# Mutating a minibinder against Rpo4

The target is DNA-directed RNA polymerase subunit Rpo4.

Target sequence: MEDVEVLEEKYVPLAKVKEIIEKNKLDLHEVNIALEHATQFSKLKGKEAEKLMKELKESGVKLKEKAIVKIVDLLPKDEEELKILIEGIQPKLSEDERKKILEIVKKYVE

Starting binder, the first reference: SEEEIRQLELQIGFGLIILESGRASPERRAEIRAQIRDLKRRLRDALARAGEEPDFVEFDVPVAPALSPTGFSFLRRYRVRLQ

Co-folded model of the target and the binder:
Amino acid sequence: MEDVEVLEEKYVPLAKVKEIIEKNKLDLHEVNIALEHATQFSKLKGKEAEKLMKELKESGVKLKEKAIVKIVDLLPKDEEELKILIEGIQPKLSEDERKKILEIVKKYVE
Amino acid sequence: SEEEIRQLELQIGFGLIILESGRASPERRAEIRAQIRDLKRRLRDALARAGEEPDFVEFDVPVAPALSPTGFSFLRRYRVRLQ
């Protein structure tokens, strides 16, 4: 039996990674570099990201997990951005589906 | 305490992620392996103070995009033998 085993991997928004690293005050060079990157590119606070992720999962629109994470991380402003963002990750969405997603995202954009 | 145990688990987890990434020099990898051995001992001690002597621990560790094989961030669940 291996001394170390990976049991599961679950996609999460960058804001969640940032939250965990900051909360636990880890002092490793490689972790600090990752935190610096997460701080530079994360747009939402961890709680907001989790809430948006949940709303997207519950929207009634079929979204793959990777697409949900990208939407949370990048906060697309319009249909064109959303179409580009999900290209190659999942099947195309209808105009109505895209509008529904954008209305949810708009709640988190300032 | 629970906070101490969680911090030791995360430190072990981040060390494992760095070793898997292949980004650390041989010298740095040796340091991290030594750190993980010490962290496991300290984790066993912290659990013993809480009345527990488990054979394994399971915990989640965040993986940043820079250390991710896919470029996506995720939580990785490890199972680590403490013996």
């Amino acid at each position: 039996m291996e001394d170390v085993e990976v049991l599961e991997e679950k996609y999460v928004p960058l804001a969640k990674v940032k939250e965990i690293i900051e909360k636990n005050k880890l002092d490793l060079h490689e972790v600090n570099i990752a935190l610096e990157h997460a701080t530079q590119f994360s747009k939402l606070k961890g709680k907001e990201a989790e809430k948006l992720m949940k709303e997207l999962k519950e929207s009634g629109v079929k979204l793959k997990e990777k697409a949900i994470v990208k939407i949370v991380d990048l906060l697309p402003k319009d249909e064109e951005e959303l179409k580009i963002l999900i290209e190659g990750i999942q099947p195309k969405l209808s105009e109505d589906e895209r509008k529904k997603i954008l209305e949810i995202v708009k709640k988190y954009v300032e | 305490s629970e906070e101490e145990i969680r911090q030791l688990e995360l430190q072990i987890g981040f060390g494992l992620i760095i070793l898997e990434s292949g980004r650390a020099s041989p010298e740095r990898r040796a340091e991290i392996r030594a750190q993980i051995r010490d962290l496991k001992r300290r984790l066993r001690d912290a659990l013993a103070r809480a009345g527990e002597e488990p054979d394994f621990v399971e915990f989640d560790v965040p993986v940043a995009p820079a250390l991710s094989p896919t470029g996506f961030s995720f939580l990785r669940r490890y199972r680590v033998r403490l013996q």

Every structure and outcome here is computed, and none is measured.

## The binder's loop and flanking strands

Trial 1 mutates binder Phe56 to Met in the first strand and Phe72 to Leu in the loop. Predicted binding parallels that of the reference, which is kept. Position 56 gives up target Met1 and only grazes target Glu2. Leu72 keeps the ring's contacts with target Tyr11 and Lys66 but loses Lys70. Neither ring appears essential.

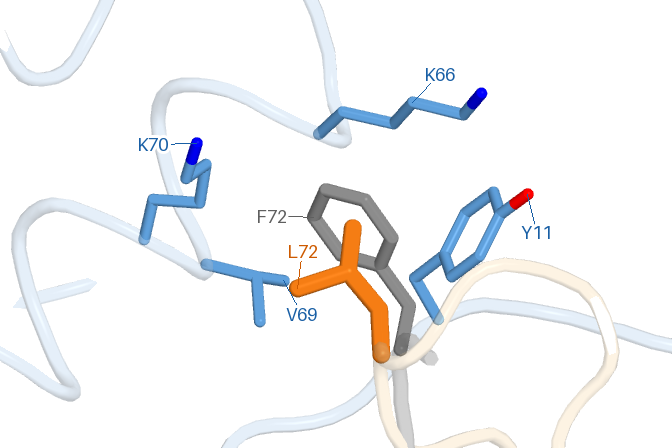
Binder Phe72 to Leu beside target Tyr11, Lys66 and Lys70, with the old side chain gray, the new one orange and target residues blue. These views use one predicted model apiece and draw its polar contacts as dashes; the text goes by what most predictions agree on, which may be fewer bonds.

Trial 2 mutates Arg6 to Leu in the first helix and Ser73 to Phe in the loop. This variant is expected to bind less tightly than the reference and is dropped. Position 6 stays peripheral. Phe73 keeps the backbone pairing with target Val12 and reaches target Leu14, Val17, Ala34 and His37, but lacks serine's side-chain hydrogen bond to Val12. Binder Phe14, Arg28 and Ala64 all lose contacts, so the bulky ring may be displacing other parts of the interface.

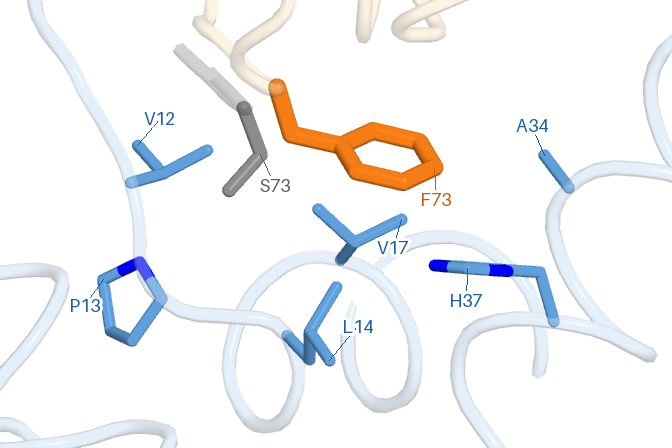
Binder Ser73 to Phe among target Val12, Leu14, Val17, Ala34 and His37.

Trial 3 mutates Phe72 to Gln in the loop and Phe74 to Lys in the second strand. The pair renders the binder more potent in predicted binding, and this variant becomes the reference. Gln72 retains only target Tyr11 among the old partners. Lys74 lies against target Glu9 and Tyr11 as the ring did, and adds a salt bridge to Glu9. A long aliphatic stem with a positive tip plausibly suits this site, though neither mutation is tested alone.

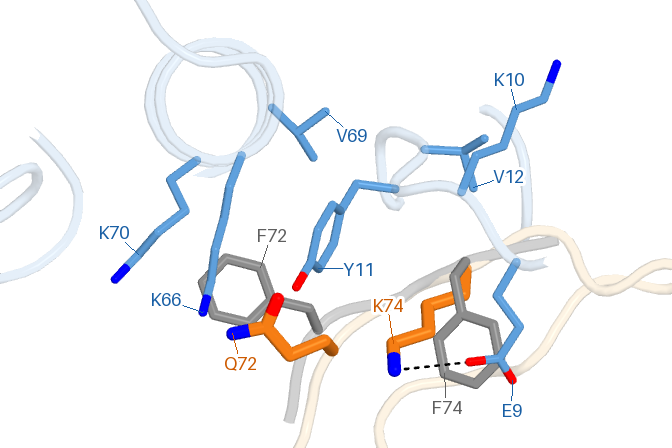
Binder Phe74 to Lys and Phe72 to Gln near target Glu9, Tyr11 and Lys66.

## Around target Leu28 and Ala34

Trial 4 mutates binder Gln35 to Met in the second helix and Pro54 to Leu in a loop. Against the reference, modelled binding is judged better, and both mutations carry forward. Gln35 only brushed target Leu28, whereas the nonpolar methionine settles against it. Position 54 has no lasting target contact with either side chain, while binder Ala66 and Leu67 now meet target Ala34. Covering Leu28 is a likely benefit, but an indirect effect of removing the proline is also possible.

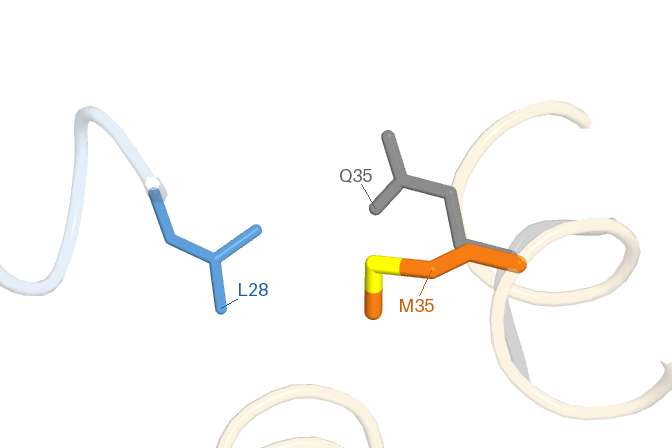
Binder Gln35 to Met beside target Leu28.

Trial 5 mutates Ala64 to Pro and Ala66 to Ile, both in the loop between the strands. Predicted affinity goes up, making this the new reference. Pro64 rests on target Val17 and Ala34, which alanine hardly reached. Ile66 extends from target Ala34 to Ile33 and His37, as binder Pro65 loses His37 and binder Leu67 loses Ala34. The larger nonpolar side chains probably fill this helical surface more fully, and proline may also stiffen the loop.

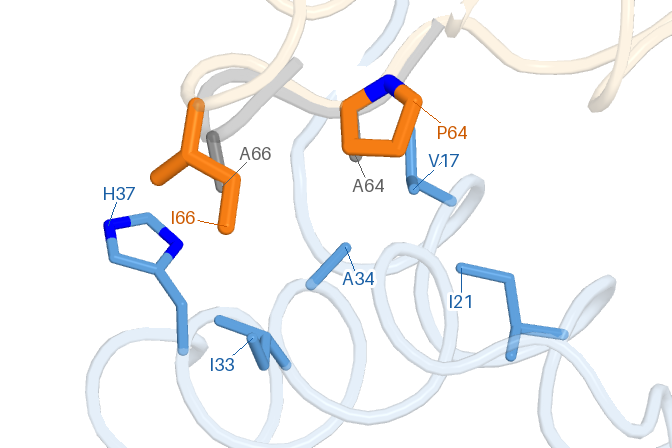
Binder Ala64 to Pro and Ala66 to Ile with target Val17, Ile33, Ala34 and His37.

Trial 6 mutates Gln11 to Leu in the first helix and Thr70 to Asp in the loop. The computed consequence for complex formation is negligible, so the reference stands. Leu11 turns glancing contacts with target Leu26 and Leu28 into packing, and position 70, previously free, skims target Tyr11. Binder Gln7 loses its hydrogen bond to target Asn24, which may offset the added packing.

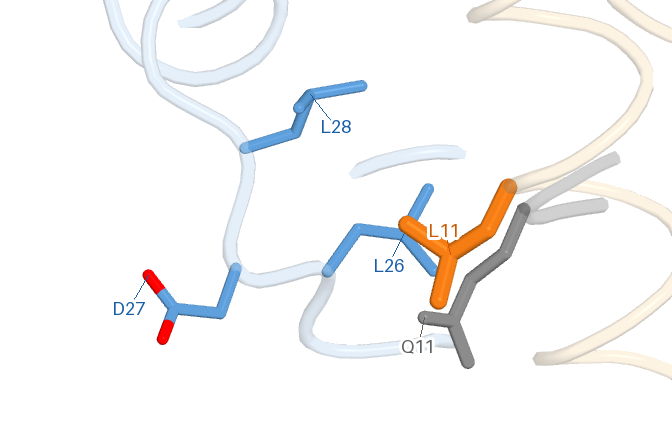
Binder Gln11 to Leu beside target Leu26 and Leu28.

## The paired strands

Trial 7 mutates binder Glu58 to Gln in the first strand and Arg76 to Glu in the second. The variant underperforms the reference in predicted binding and is discarded. Position 58 lies against target Leu7 either way. Glu76 still meets target Val6, but the salt bridge to target Glu9 gives way to neighbouring negative charges. That repulsion is the likely cost, despite a new bridge from binder Arg77 to target Glu8.

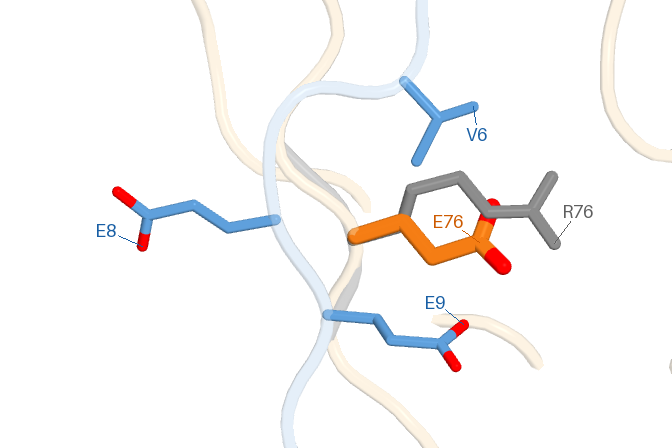
Binder Arg76 to Glu near target Val6, Glu8 and Glu9.

Trial 8 mutates Lys74 to Trp and Arg77 to Lys, both in the second strand. The prediction is for looser binding than the reference, and neither is kept. Lys77 preserves arginine's backbone hydrogen bonds to target Leu7 and Glu8. Trp74 still covers target Glu9, Lys10 and Tyr11 but cannot form the salt bridge. Together with trial 3, this suggests that charge serves position 74 better than aromatic bulk.

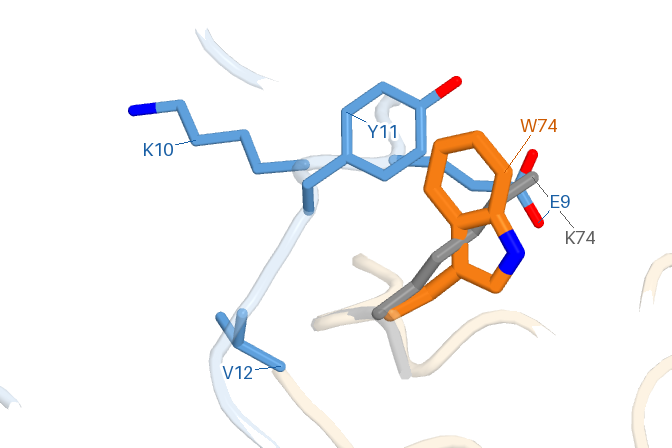
Binder Lys74 to Trp beside target Glu9, Lys10 and Tyr11.

## Loop position 70 and the interface rim

Trial 9 mutates binder Leu67 to Phe and Thr70 to Asp in the loop. They leave the modelled binder neither more nor less potent, and the reference holds. Phe67 leans on target Glu30, which leucine only grazed. Asp70 gains a hydrogen bond to target Tyr11 and a salt bridge to target Lys66. Binder Phe56 and Ser73 lose some packing, but the contacts do not clearly explain the lack of gain.

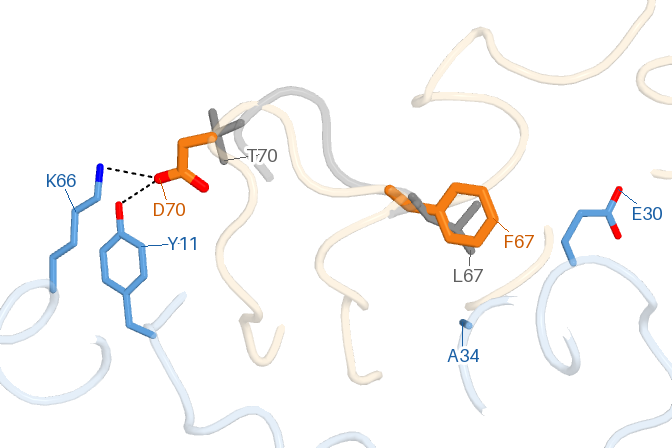
Binder Leu67 to Phe and Thr70 to Asp with target Tyr11, Glu30 and Lys66.

Trial 10 mutates the binder's own Glu9 to Gln in the first helix, again with Thr70 to Asp. Computed binding is judged equivalent to the reference, and neither is adopted. Position 9 makes no stable target contact before or after. Asp70 merely brushes target Tyr11, so its polar bonds in trial 9 look unreliable.

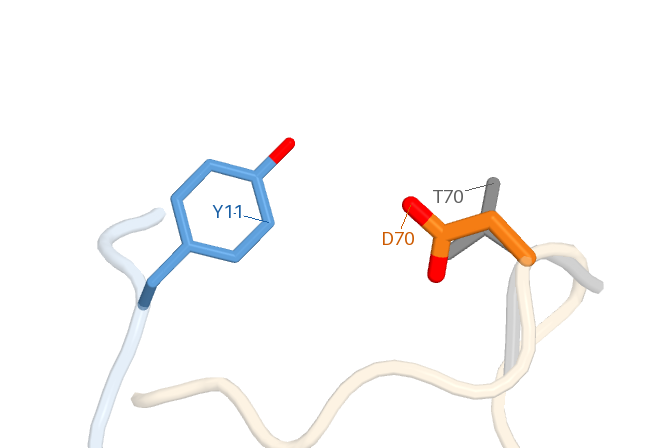
Binder Thr70 to Asp beside target Tyr11.

Trial 11 pairs Gln7 to Arg in the first helix with Thr70 to Asp. Predicted affinity is flat, and the reference is unchanged. Gln7 packed against target Asn24 and hydrogen-bonded to it, while Arg7 only skims target Asn24 and Leu26. Asp70 again grazes target Tyr11. The bond to Asn24 seems dispensable, which weakens the explanation offered for trial 6.

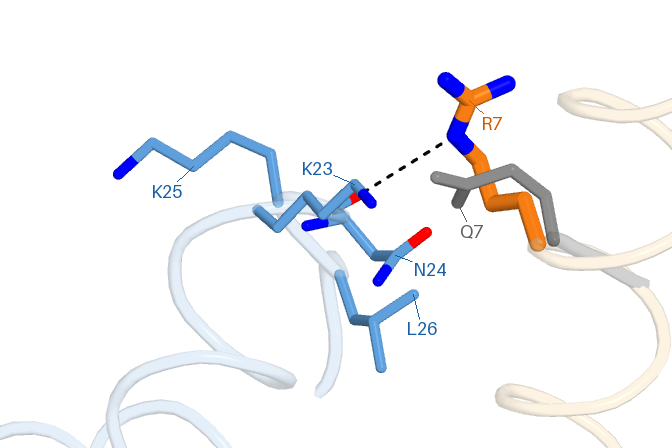
Binder Gln7 to Arg near target Asn24 and Leu26.

## The binder's helices and sheet

Trial 12 mutates Phe14 to Ile in the first helix and Arg79 to Met in the second strand. Modelled binding falls short of the reference, so both are dropped. Phe14 spanned target Ile21, Leu26 and Val31, but Ile14 reaches only Leu26. Met79 keeps the backbone bond to target Glu5 and forfeits the salt bridge. Either loss could account for the decline.

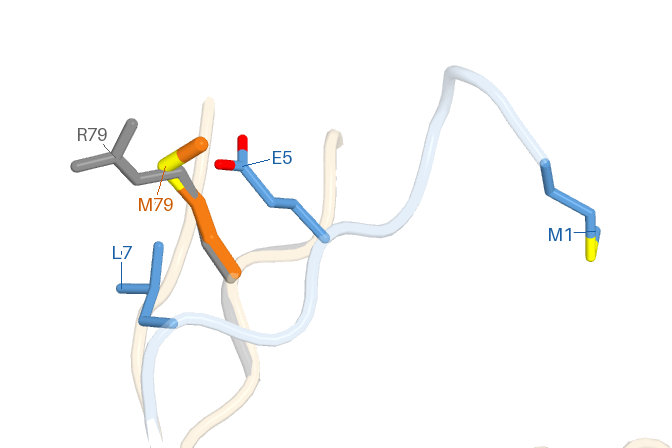
Binder Arg79 to Met beside target Glu5 and Leu7.

Trial 13 mutates Phe56 to Ile in the first strand and Leu75 to Met in the second. The variant is expected to bind about as tightly as the reference, which stays. Ile56 largely releases target Met1. Met75 keeps the backbone bond to target Lys10 and the contact with Val12, trading packing on Lys10 for target Ile20. Both sites appear to tolerate these nonpolar swaps.

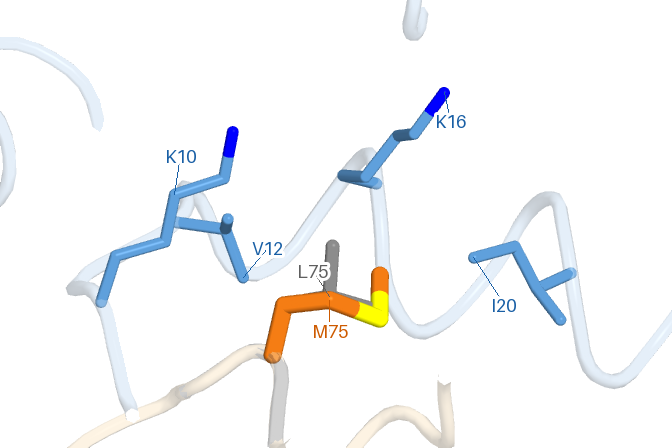
Binder Leu75 to Met among target Lys10, Val12 and Ile20.

Trial 14 mutates Phe14 to Lys in the first helix and Ile32 to Val in the second. The pair renders predicted binding far weaker and is rejected. The complex cannot be modelled reliably, so the new contacts are unknown. Ile32 had only a marginal contact with target Glu30. The likelier cause is position 14, where a charge would be costly to bury against target Ile21, Leu26 and Val31.

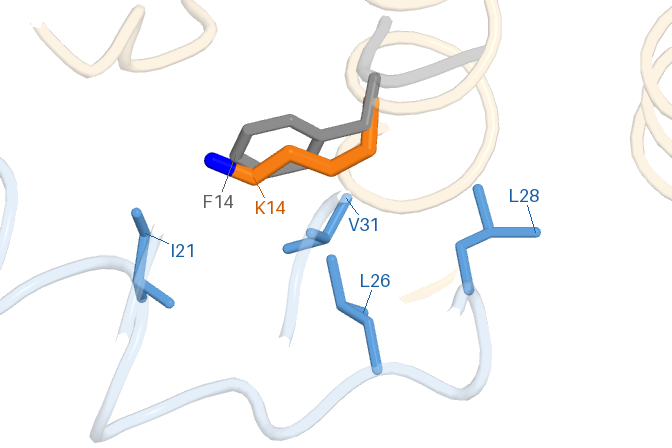
Binder Phe14 to Lys with target Ile21, Leu26, Leu28 and Val31.

Trial 15 mutates Arg28 to Met and Ile32 to Leu in the second helix. Computed binding is judged worse, and the reference remains. Neutral Met28 loses the salt bridge to target Glu30 and hardly reaches it, while Leu32 loses isoleucine's faint contact there. This acidic residue probably favors a positive partner.

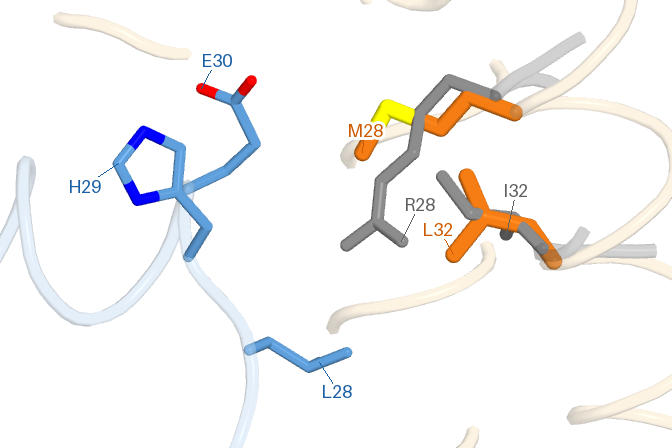
Binder Arg28 to Met and Ile32 to Leu near target Leu28, His29 and Glu30.

Trial 16 mutates Arg6 to Tyr and Leu16 to Ala in the first helix. Predicted affinity stays level, and neither carries forward. Tyr6, like arginine, only brushes target Ile20 and Asn24. Ala16 mostly withdraws from target Val4, which binder Val80 now contacts. The salt bridge to target Asp3 passes from binder Arg81 to Lys40. These replacements may compensate for the losses.

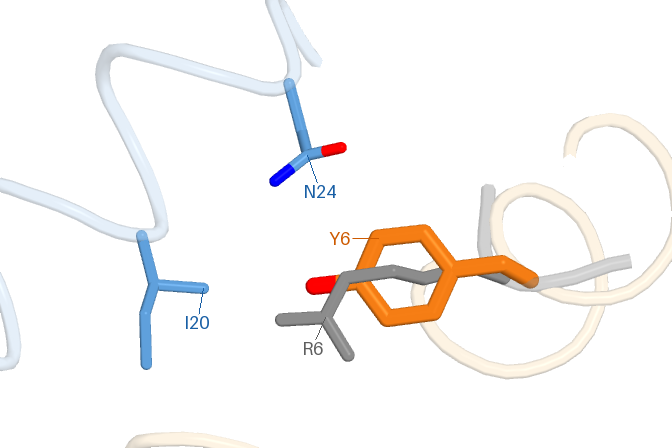
Binder Arg6 to Tyr beside target Ile20 and Asn24.

Trial 17 mutates Phe14 to Val in the first helix and Pro62 to Phe in the first strand. Predicted affinity goes down, and the variant is set aside. Phe62 meets target Val17 and Ile20, as proline did. Val14 keeps target Leu26 but loses Ile21 and Val31, and binder Met35 slips off target Leu28. As in trial 12, a smaller side chain seems unable to span this patch.

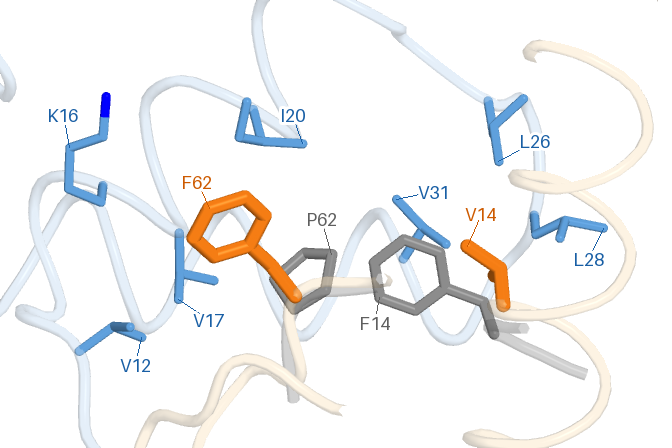
Binder Pro62 to Phe and Phe14 to Val with target Val17, Ile20, Leu26 and Val31.

## The whole interface

The best design is the reference from trial 5, carrying Gln35 to Met, Pro54 to Leu, Ala64 to Pro, Ala66 to Ile, Phe72 to Gln and Phe74 to Lys. It is predicted to bind far better than the start, with a confidently modelled interface.

Final sequence: SEEEIRQLELQIGFGLIILESGRASPERRAEIRAMIRDLKRRLRDALARAGEELDFVEFDVPVPPILSPTGQSKLRRYRVRLQ

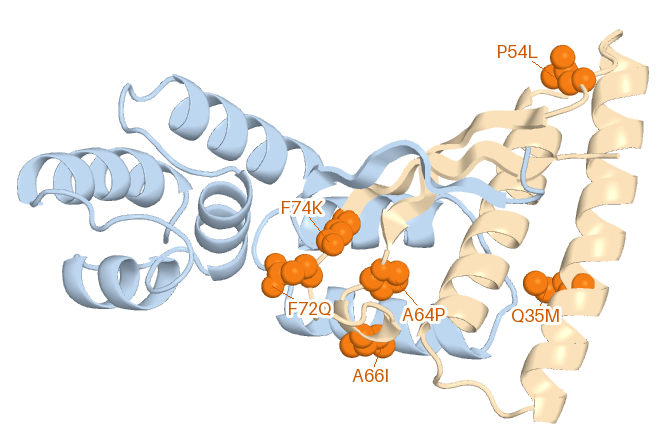
The whole final complex, with the target pale blue, the binder pale orange and side chains that differ from the start as orange spheres.

The predictions favor a binder strand that pairs with the target backbone between Asp3 and Val12, with positive side chains at binder positions 74, 76 and 79 facing target Glu9 and Glu5. Binder Arg28 similarly complements target Glu30.

Over the target's nonpolar surface, they favor a large hydrophobic residue such as Phe at binder position 14, alongside Met35, Pro64 and Ile66. Because mutations come in pairs, these individual preferences remain inferences.

The predictions argue against shrinking or charging binder position 14, removing the positive charges at 28, 74, 76 and 79, or replacing Ser73 with a bulky ring. Extra contacts at binder positions 11, 67 and 70 bring no clear predicted benefit.